# Side-chain substitutions in a minibinder against a DUF538 protein

The target is a DUF538 domain-containing protein from Petrosaviidae.

Target sequence: MASQTIESYREGAEIVRGDALCKKKSIELLEELNLPKGLFPLEDIEEFGYNRAVGFVWLVQKKKREHTFKKIKQVVSYAAEVTAFVEKGKLKKVMGVKVRELLLWLTVVEVFIEDATIGKITFKTSTGYPIAFMFLRSTLESKEREMQLRKRKIKEFLN

Starting minibinder sequence: SEEEERELASIFKEEDRVPLKEYGKLLKGMSSEEKIEVLLEVLEKRKDKEFAKRLAKAHMIIYKRALGDNFPPEVRKVYDKLKEVAERQ

Here is the predicted structure of the unmutated complex.
């Protein structure tokens, strides 16, 4: 489990406690890695640790939580313990994260930037089914126009 | 893993490359439930029946990897439809 892995990386790590400081540190790390600030929407965070020598990060929150990224209509589940190995623009060997897709909870194993200019991020899952997320900064177009365009594109694909 | 991605890719043929790209674009921004609705509509209504069969087979692999043999009732309904389409003559 993630707990034993966390313990093995505590020595030499920067470790902080308390929700506010943990949130601040996680956002700072995400910015350093060129990843979206909202990637870890955890709450009641008890501990954040980052072992820079090996690139290992962990977050401990009070309980498992689900978060809906409303702009992209994606639901992501975060366990009480979330861990990953980090690189610039990438999280590897992710533990504690699942995404709702096709009526499944798919285990996320990697997250990486595919196109930083438009904020395109890909979630790799253990099933081989990739899920691309877009963390857009710009405003949305009209929902009514989007619905009509979507219906037309579905009909064309059926043709 | 890369091996798992190759297995899914191996189900499809060269002629599926464009339709798969368009299918992926079609699903962007949809919820889990909306994607299922579109999948089922494509499996039932798309004229290219061989593409539909291959799409169904790929999704069966995804469900087996995620759940093994223990499908909740709502997933069982989807899986049974996938199997029906994949096994059509």

All structures and binding effects described here are computed, and none has been measured.

1. The first candidate carries E33M/H59V. In the parent, binder residues Glu33 (helix 3) and His59 (helix 4) only graze the target's Leu103 and Leu102, respectively. The pair is predicted to be damaging and is discarded. No reliable bound arrangement emerges, a result that such marginal contacts do not explain.

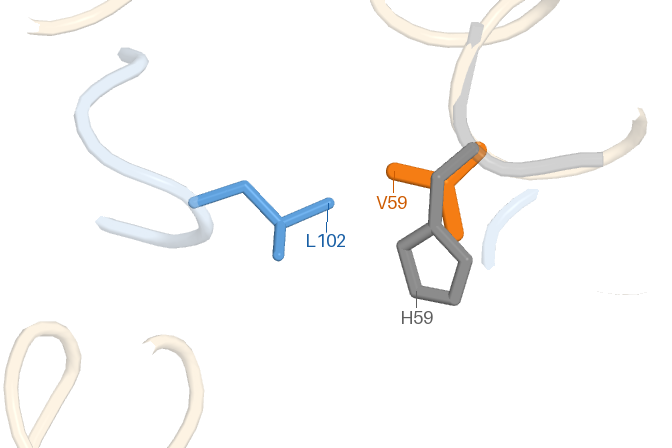
H59V beside target Leu102, with the old side chain in gray, the new one in orange and the target's residues in blue. Here and below, any dashes link polar atoms that lie close in one sampled model; only those that persist from model to model count as bonds in the text.

2. E5S/R65E/L67V alters the binder's Glu5 (helix 1), which forms a salt bridge with target Lys124, and Arg65 and Leu67 (helix 4), which respectively hydrogen-bond to the backbone of target Thr127 and rest on Leu104. The combination is predicted to be tolerated, but without a gain the parent stays. Glu65 merely packs against Thr127, and Val67 hardly reaches Leu104. New hydrogen bonds from the binder's Ser5 and Ser1 to the target backbone at Thr127 and Ser126 may offset these losses.

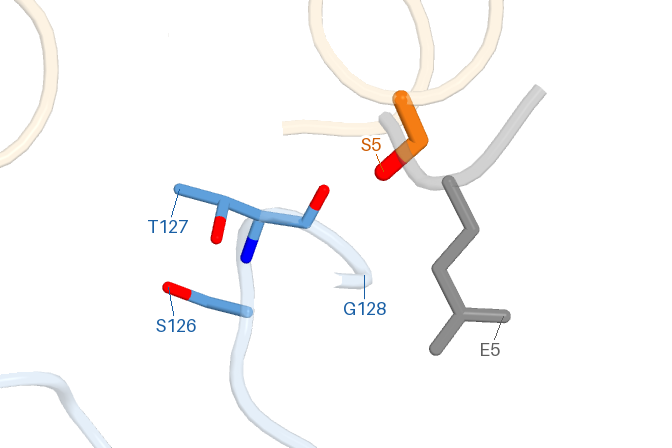
E5S near target Ser126, Thr127 and Gly128, with the old binder superimposed on the new pose.

3. In M30H/I62R, the binder's loop residue Met30 starts out against target Arg150, its backbone bonded to Gln74, while Ile62 (helix 4) lies on target Tyr129. These substitutions are predicted to be advantageous, and the candidate becomes the parent. His30 preserves the methionine's contacts, Arg62 adds a hydrogen bond to Tyr129, and the backbone of binder Gly29 now bonds to Arg150. The added polar contacts may account for the gain, though neither substitution is tested alone.

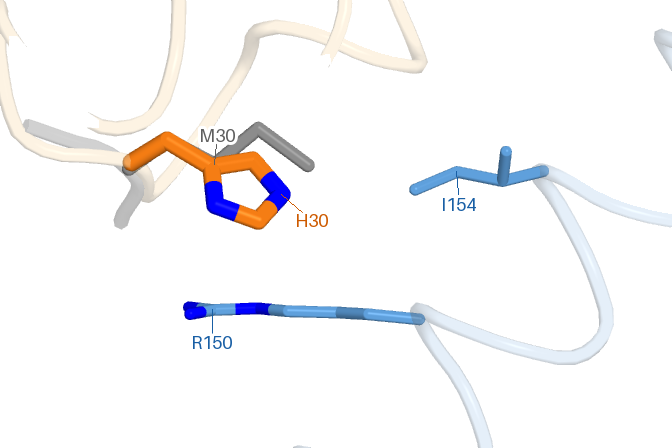
M30H with target Arg150 and Ile154.

4. G29D/H30M/R62I reverses both of those substitutions and replaces binder Gly29, the loop residue bonded to target Arg150. His30 contacts target Gln74 and Arg150 in the parent, and Arg62 contacts Tyr129. The result is predicted to be strongly advantageous and is carried forward. The binder shifts: Asp29 meets target Ile72, the backbone of Lys28 takes over the bond to Arg150, and Ile62 reaches Ile131 as well as Tyr129. Since only G29D separates this candidate from the starting sequence, it earns the credit for the gain over that design. Aspartate may restrict a loop that glycine leaves flexible, but the explanation is uncertain, particularly as it lies near the like-charged target Glu146.

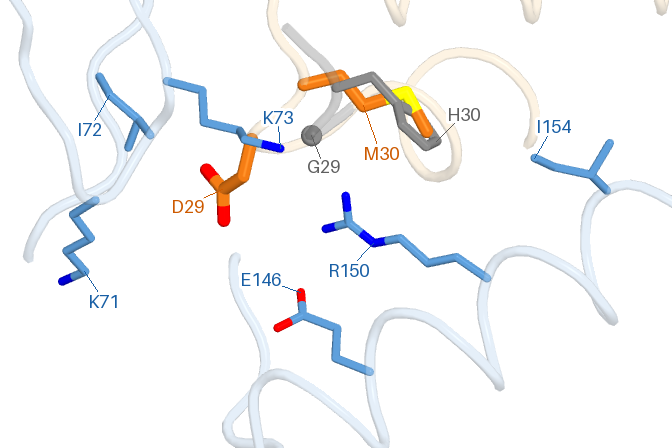
G29D and H30M among target Lys71, Ile72, Lys73, Glu146, Arg150 and Ile154.

5. The candidate L8W/G24D/R46H changes binder Leu8 (helix 1), which rests on target Gly128, and Gly24 (helix 2), which skims Met134 and Leu136. It also replaces the loop residue Arg46, which lies against target Phe157 and hydrogen-bonds to its backbone. Together they are predicted to be severely damaging, and the parent is kept. Trp8 packs on Tyr129 instead, Asp24 finds no lasting partner, and His46 touches Phe157 without the hydrogen bond. The backbone bond between binder Lys47 and target Leu158 also disappears, suggesting a looser hold on the target's C-terminus.

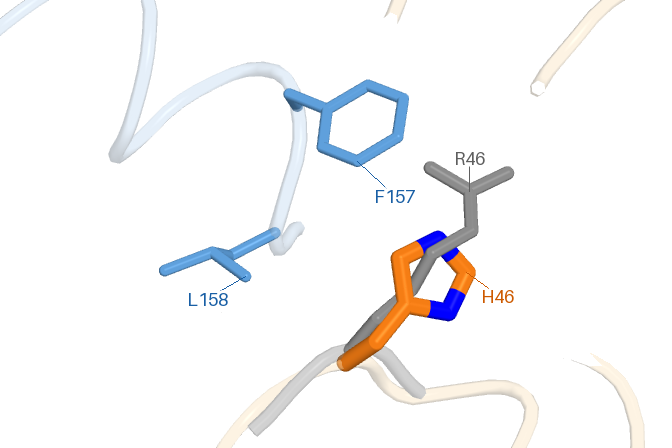
R46H next to target Phe157 and Leu158.

6. R17Y/K35L/R46V replaces binder Arg17 (helix 2), which packs against target Phe133, Lys35 (helix 3), which forms a salt bridge with Glu101, and again Arg46, the partner of Phe157. This set is predicted to be highly damaging and is dropped. The complex cannot be modelled with confidence. Leucine cannot pair with a carboxylate and valine's side chain cannot donate a hydrogen bond, so lost polar anchors are a plausible cause.

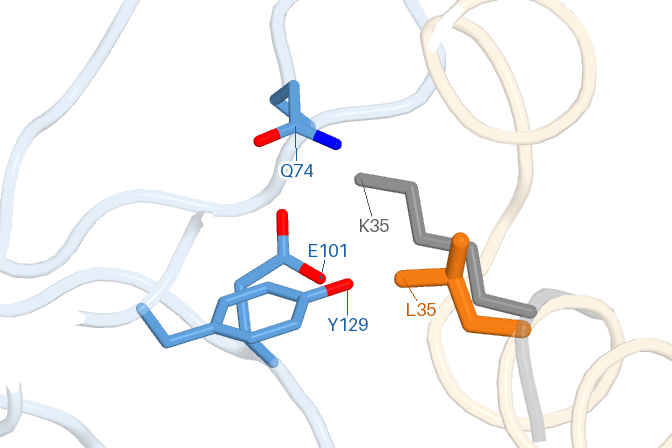
K35L near target Gln74, Glu101 and Tyr129, with the variant superimposed on the earlier design's pose.

7. With E5L/S32G/E34V, the binder gives up Glu5 and Glu34, which pair with target Lys124 and Lys73. It also loses Ser32 (helix 3), which sits against target Arg100 and Glu101 and hydrogen-bonds to the backbone of Leu102 and Leu103. The change is predicted to be severely damaging, so the parent stands. No dependable pose is found. Because Glu5 was replaced without net cost in candidate 2, suspicion falls more on the helix 3 positions, although leucine at position 5 cannot be cleared.

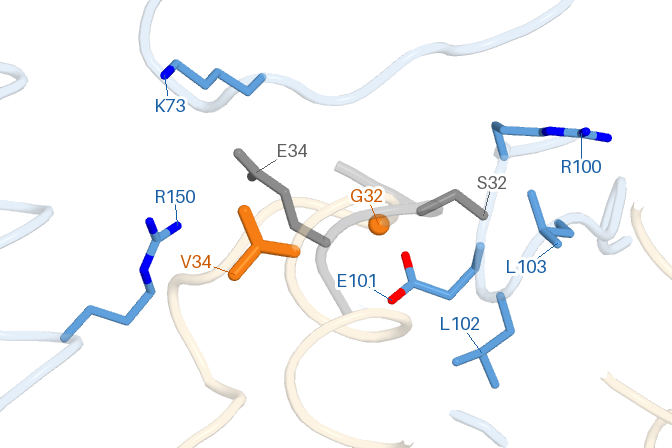
S32G and E34V with target Lys73, Arg100, Glu101, Leu102, Leu103 and Arg150.

8. S32D/Y63F addresses two binder residues that hydrogen-bond to the backbone of target Leu102: Ser32 and Tyr63 (helix 4), the latter also packing against Leu102 and Leu104. The candidate is set aside, as the pair is predicted to be strongly damaging. Asp32 retains the backbone bonds and gains a salt bridge to target Arg100, while Phe63 keeps the packing but lacks the bonding hydroxyl. That loss, or the cost of placing a carboxylate beside target Glu101, may outweigh the new ion pair.

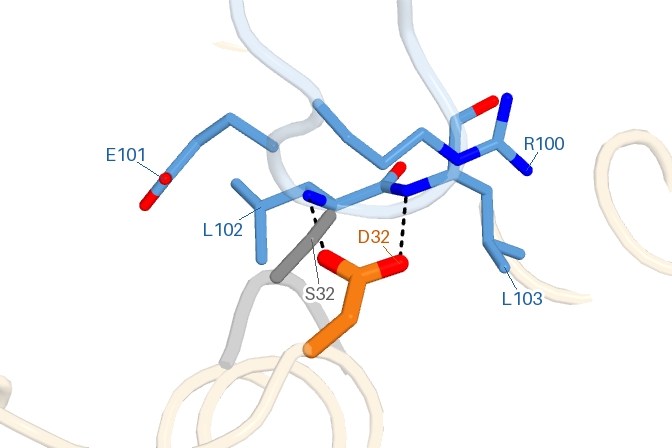
S32D against target Arg100, Glu101, Leu102 and Leu103.

9. In K28I/L82M, the outgoing binder Lys28 touches target Ser138 and bonds through its backbone to Arg150, despite their like charges. Leu82 (helix 5) has no persistent target contact. The substitutions are predicted to be damaging and are not retained. Ile28 keeps the backbone bond and packs on target Phe133, while Met82 stays away from the interface. Relieving the charge repulsion evidently does not suffice, and the contacts leave the decline unexplained.

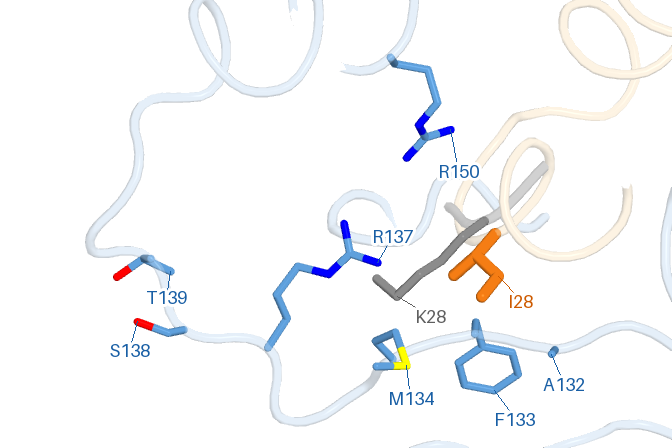
K28I with target Phe133, Ser138, Arg150 and neighboring residues.

10. F12M/S31T/K45Y involves the binder's loop residues Phe12 and Ser31, which brush target Ile131 and Lys73, and Lys45 (helix 3), which lies on Leu158. This candidate is predicted to be highly damaging, leaving the parent in place. Met12 loses touch with the target, Thr31 packs against Lys73, and Tyr45 remains on Leu158. Binder Val75 also leaves target Leu104, but these modest differences hardly account for so large a decline.

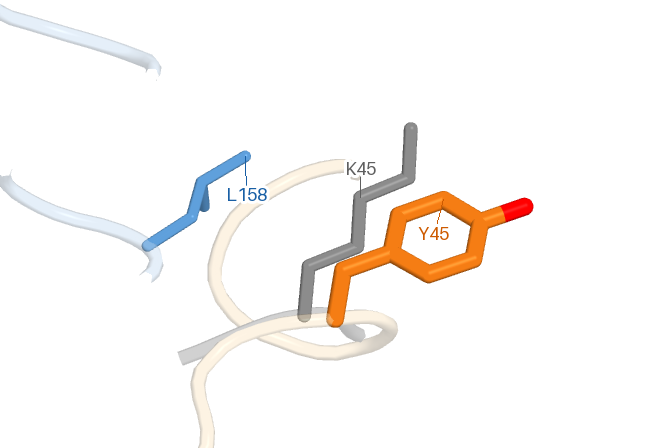
K45Y beside target Leu158.

11. L26I/L67A changes binder Leu26 (helix 2), which nestles against target Lys153, Ile154 and Phe157, and Leu67, which covers Leu104. The pair is predicted to be severely damaging and is rejected. Ile26 keeps the same neighbors and adds a backbone bond to target Arg150, whereas Ala67 scarcely reaches Leu104. Valine also weakened that contact in the tolerated candidate 2, so the cause may be alanine's still smaller size or the poorer helical fit of β-branched isoleucine.

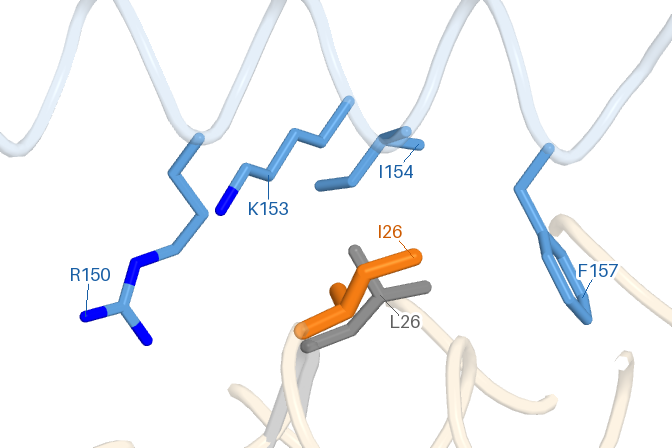
L26I with target Arg150, Lys153, Ile154 and Phe157.

12. K28Q/F51V/I62F replaces binder Lys28, next to target Ser138 and Arg150, along with Phe51 and Ile62 of helix 4, which rest on Phe157 and on Tyr129 and Ile131, respectively. The combination is predicted to be strongly damaging, and the parent persists. Gln28 keeps only the backbone bond, and Val51 no longer reaches the target. Phe62 spreads across Leu102, Leu104, Leu106, Thr127 and Tyr129, while the binder's Glu5 salt bridge and Arg65 hydrogen bond vanish. A rigid ring may crowd a site that accommodated flexible arginine, though the other substitutions could contribute.

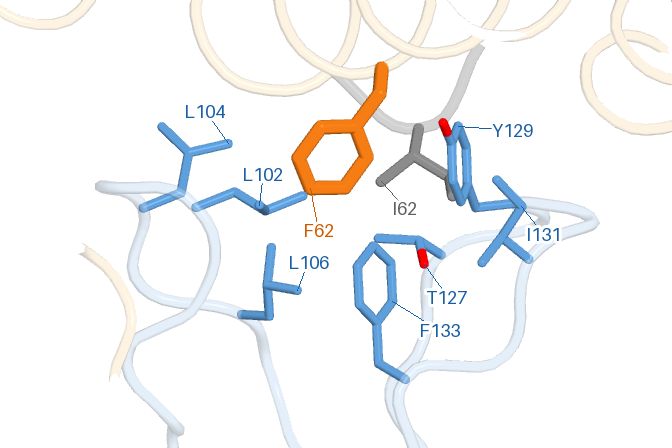
I62F among target Leu102, Leu104, Leu106, Thr127, Tyr129, Ile131 and Phe133.

13. The substitutions K25M/K28M/E41D affect binder Lys25 (helix 2) on target Leu136, Lys28 by Ser138 and Arg150, and Glu41 (helix 3) on Leu158. They are predicted to be damaging and are not adopted. Met25 loses its contact, Asp41 stays on Leu158, and Met28 packs against target Lys120, Phe133 and Met134. Every replacement of Lys28 has accompanied a decline, which suggests that lysine suits this loop, although it is never changed alone.

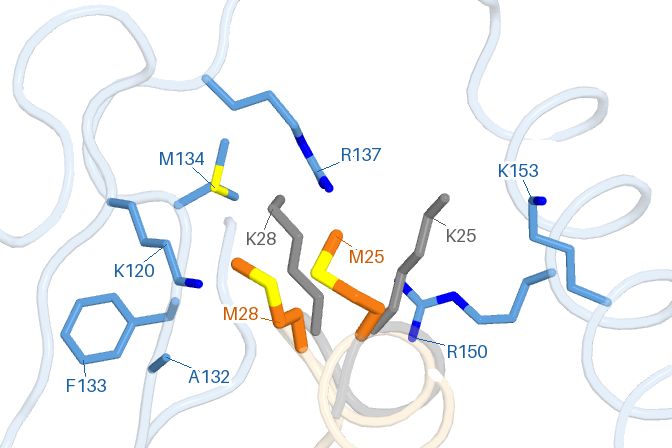
K28M and K25M near target Lys120, Phe133, Met134, Arg150 and Lys153.

14. L20F/V42F enlarges binder Leu20 (helix 2), in faint contact with target Ala132, Phe133 and Met134, and Val42 (helix 3), which fits against Phe157 and Leu158. The enlargement is predicted to be highly damaging, so the parent remains. Phe20 makes no stable contact, and Phe42 touches only Phe157. The binder's Lys45 and Lys47 also lose their hold on Leu158, as though the ring at position 42 pushes the target's C-terminus away.

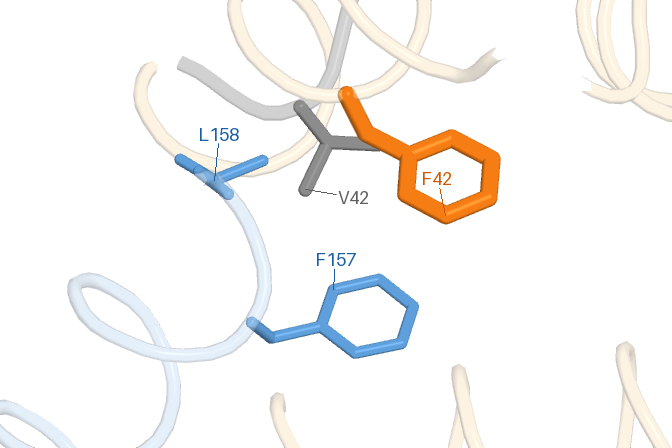
V42F against target Phe157 and Leu158.

15. R17H/L26M/Y63T replaces binder Arg17 on target Phe133, Leu26 on Lys153, Ile154 and Phe157, and Tyr63 on Leu102 and Leu104. These substitutions are predicted to be severely damaging and are discarded. No credible pose results. Threonine is probably too short to reproduce tyrosine's bond to the Leu102 backbone, which phenylalanine also lacked, but the other positions have likewise fared poorly whenever changed.

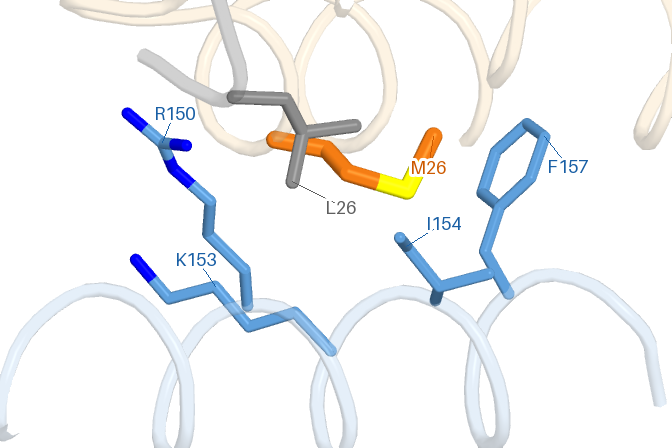
L26M with target Arg150, Lys153, Ile154 and Phe157.

The best design overall is candidate 4, which differs from the start only by G29D and has a confidently predicted interface.

Final sequence: SEEEERELASIFKEEDRVPLKEYGKLLKDMSSEEKIEVLLEVLEKRKDKEFAKRLAKAHMIIYKRALGDNFPPEVRKVYDKLKEVAERQ

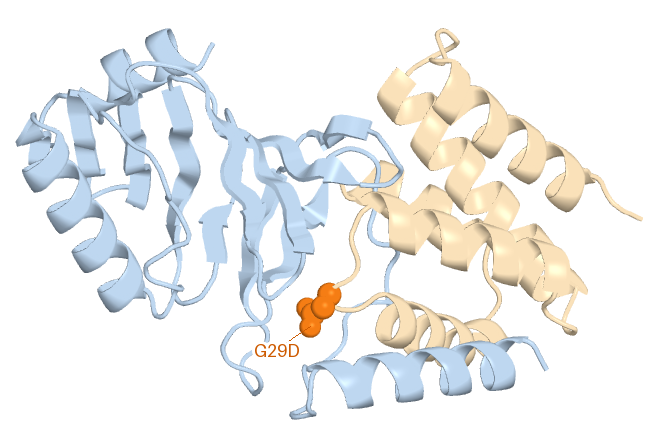
The final complex, with the target in pale blue, the binder in pale orange and the side chain that differs from the start as orange spheres.

The predictions favor a binder that grips both the target's C-terminal helix and its segment from Arg100 to Leu104. Around target Ile154, Phe157 and Leu158, they favor the nonpolar binder residues Leu26, Val42 and Phe51, with Arg46 donating a hydrogen bond to the target backbone. At target Leu102 to Leu104, they favor the hydroxyl-bearing Ser32 and Tyr63, supported by the aliphatic Ile36 and Leu67. The binder's Glu34 and Lys35 complement target Lys73 and Glu101, and Ile62 suits Tyr129 and Ile131. The clearest preference is for aspartate over glycine at binder position 29, with Lys28 retained beside it.

The predictions argue against bulky rings at binder positions 42 and 62, against removing groups that bond to the target backbone in the Leu102 and Phe157 regions, and against trading interface lysines for nonpolar residues. These cautions remain inferences, because the substitutions behind them are tested only in combination.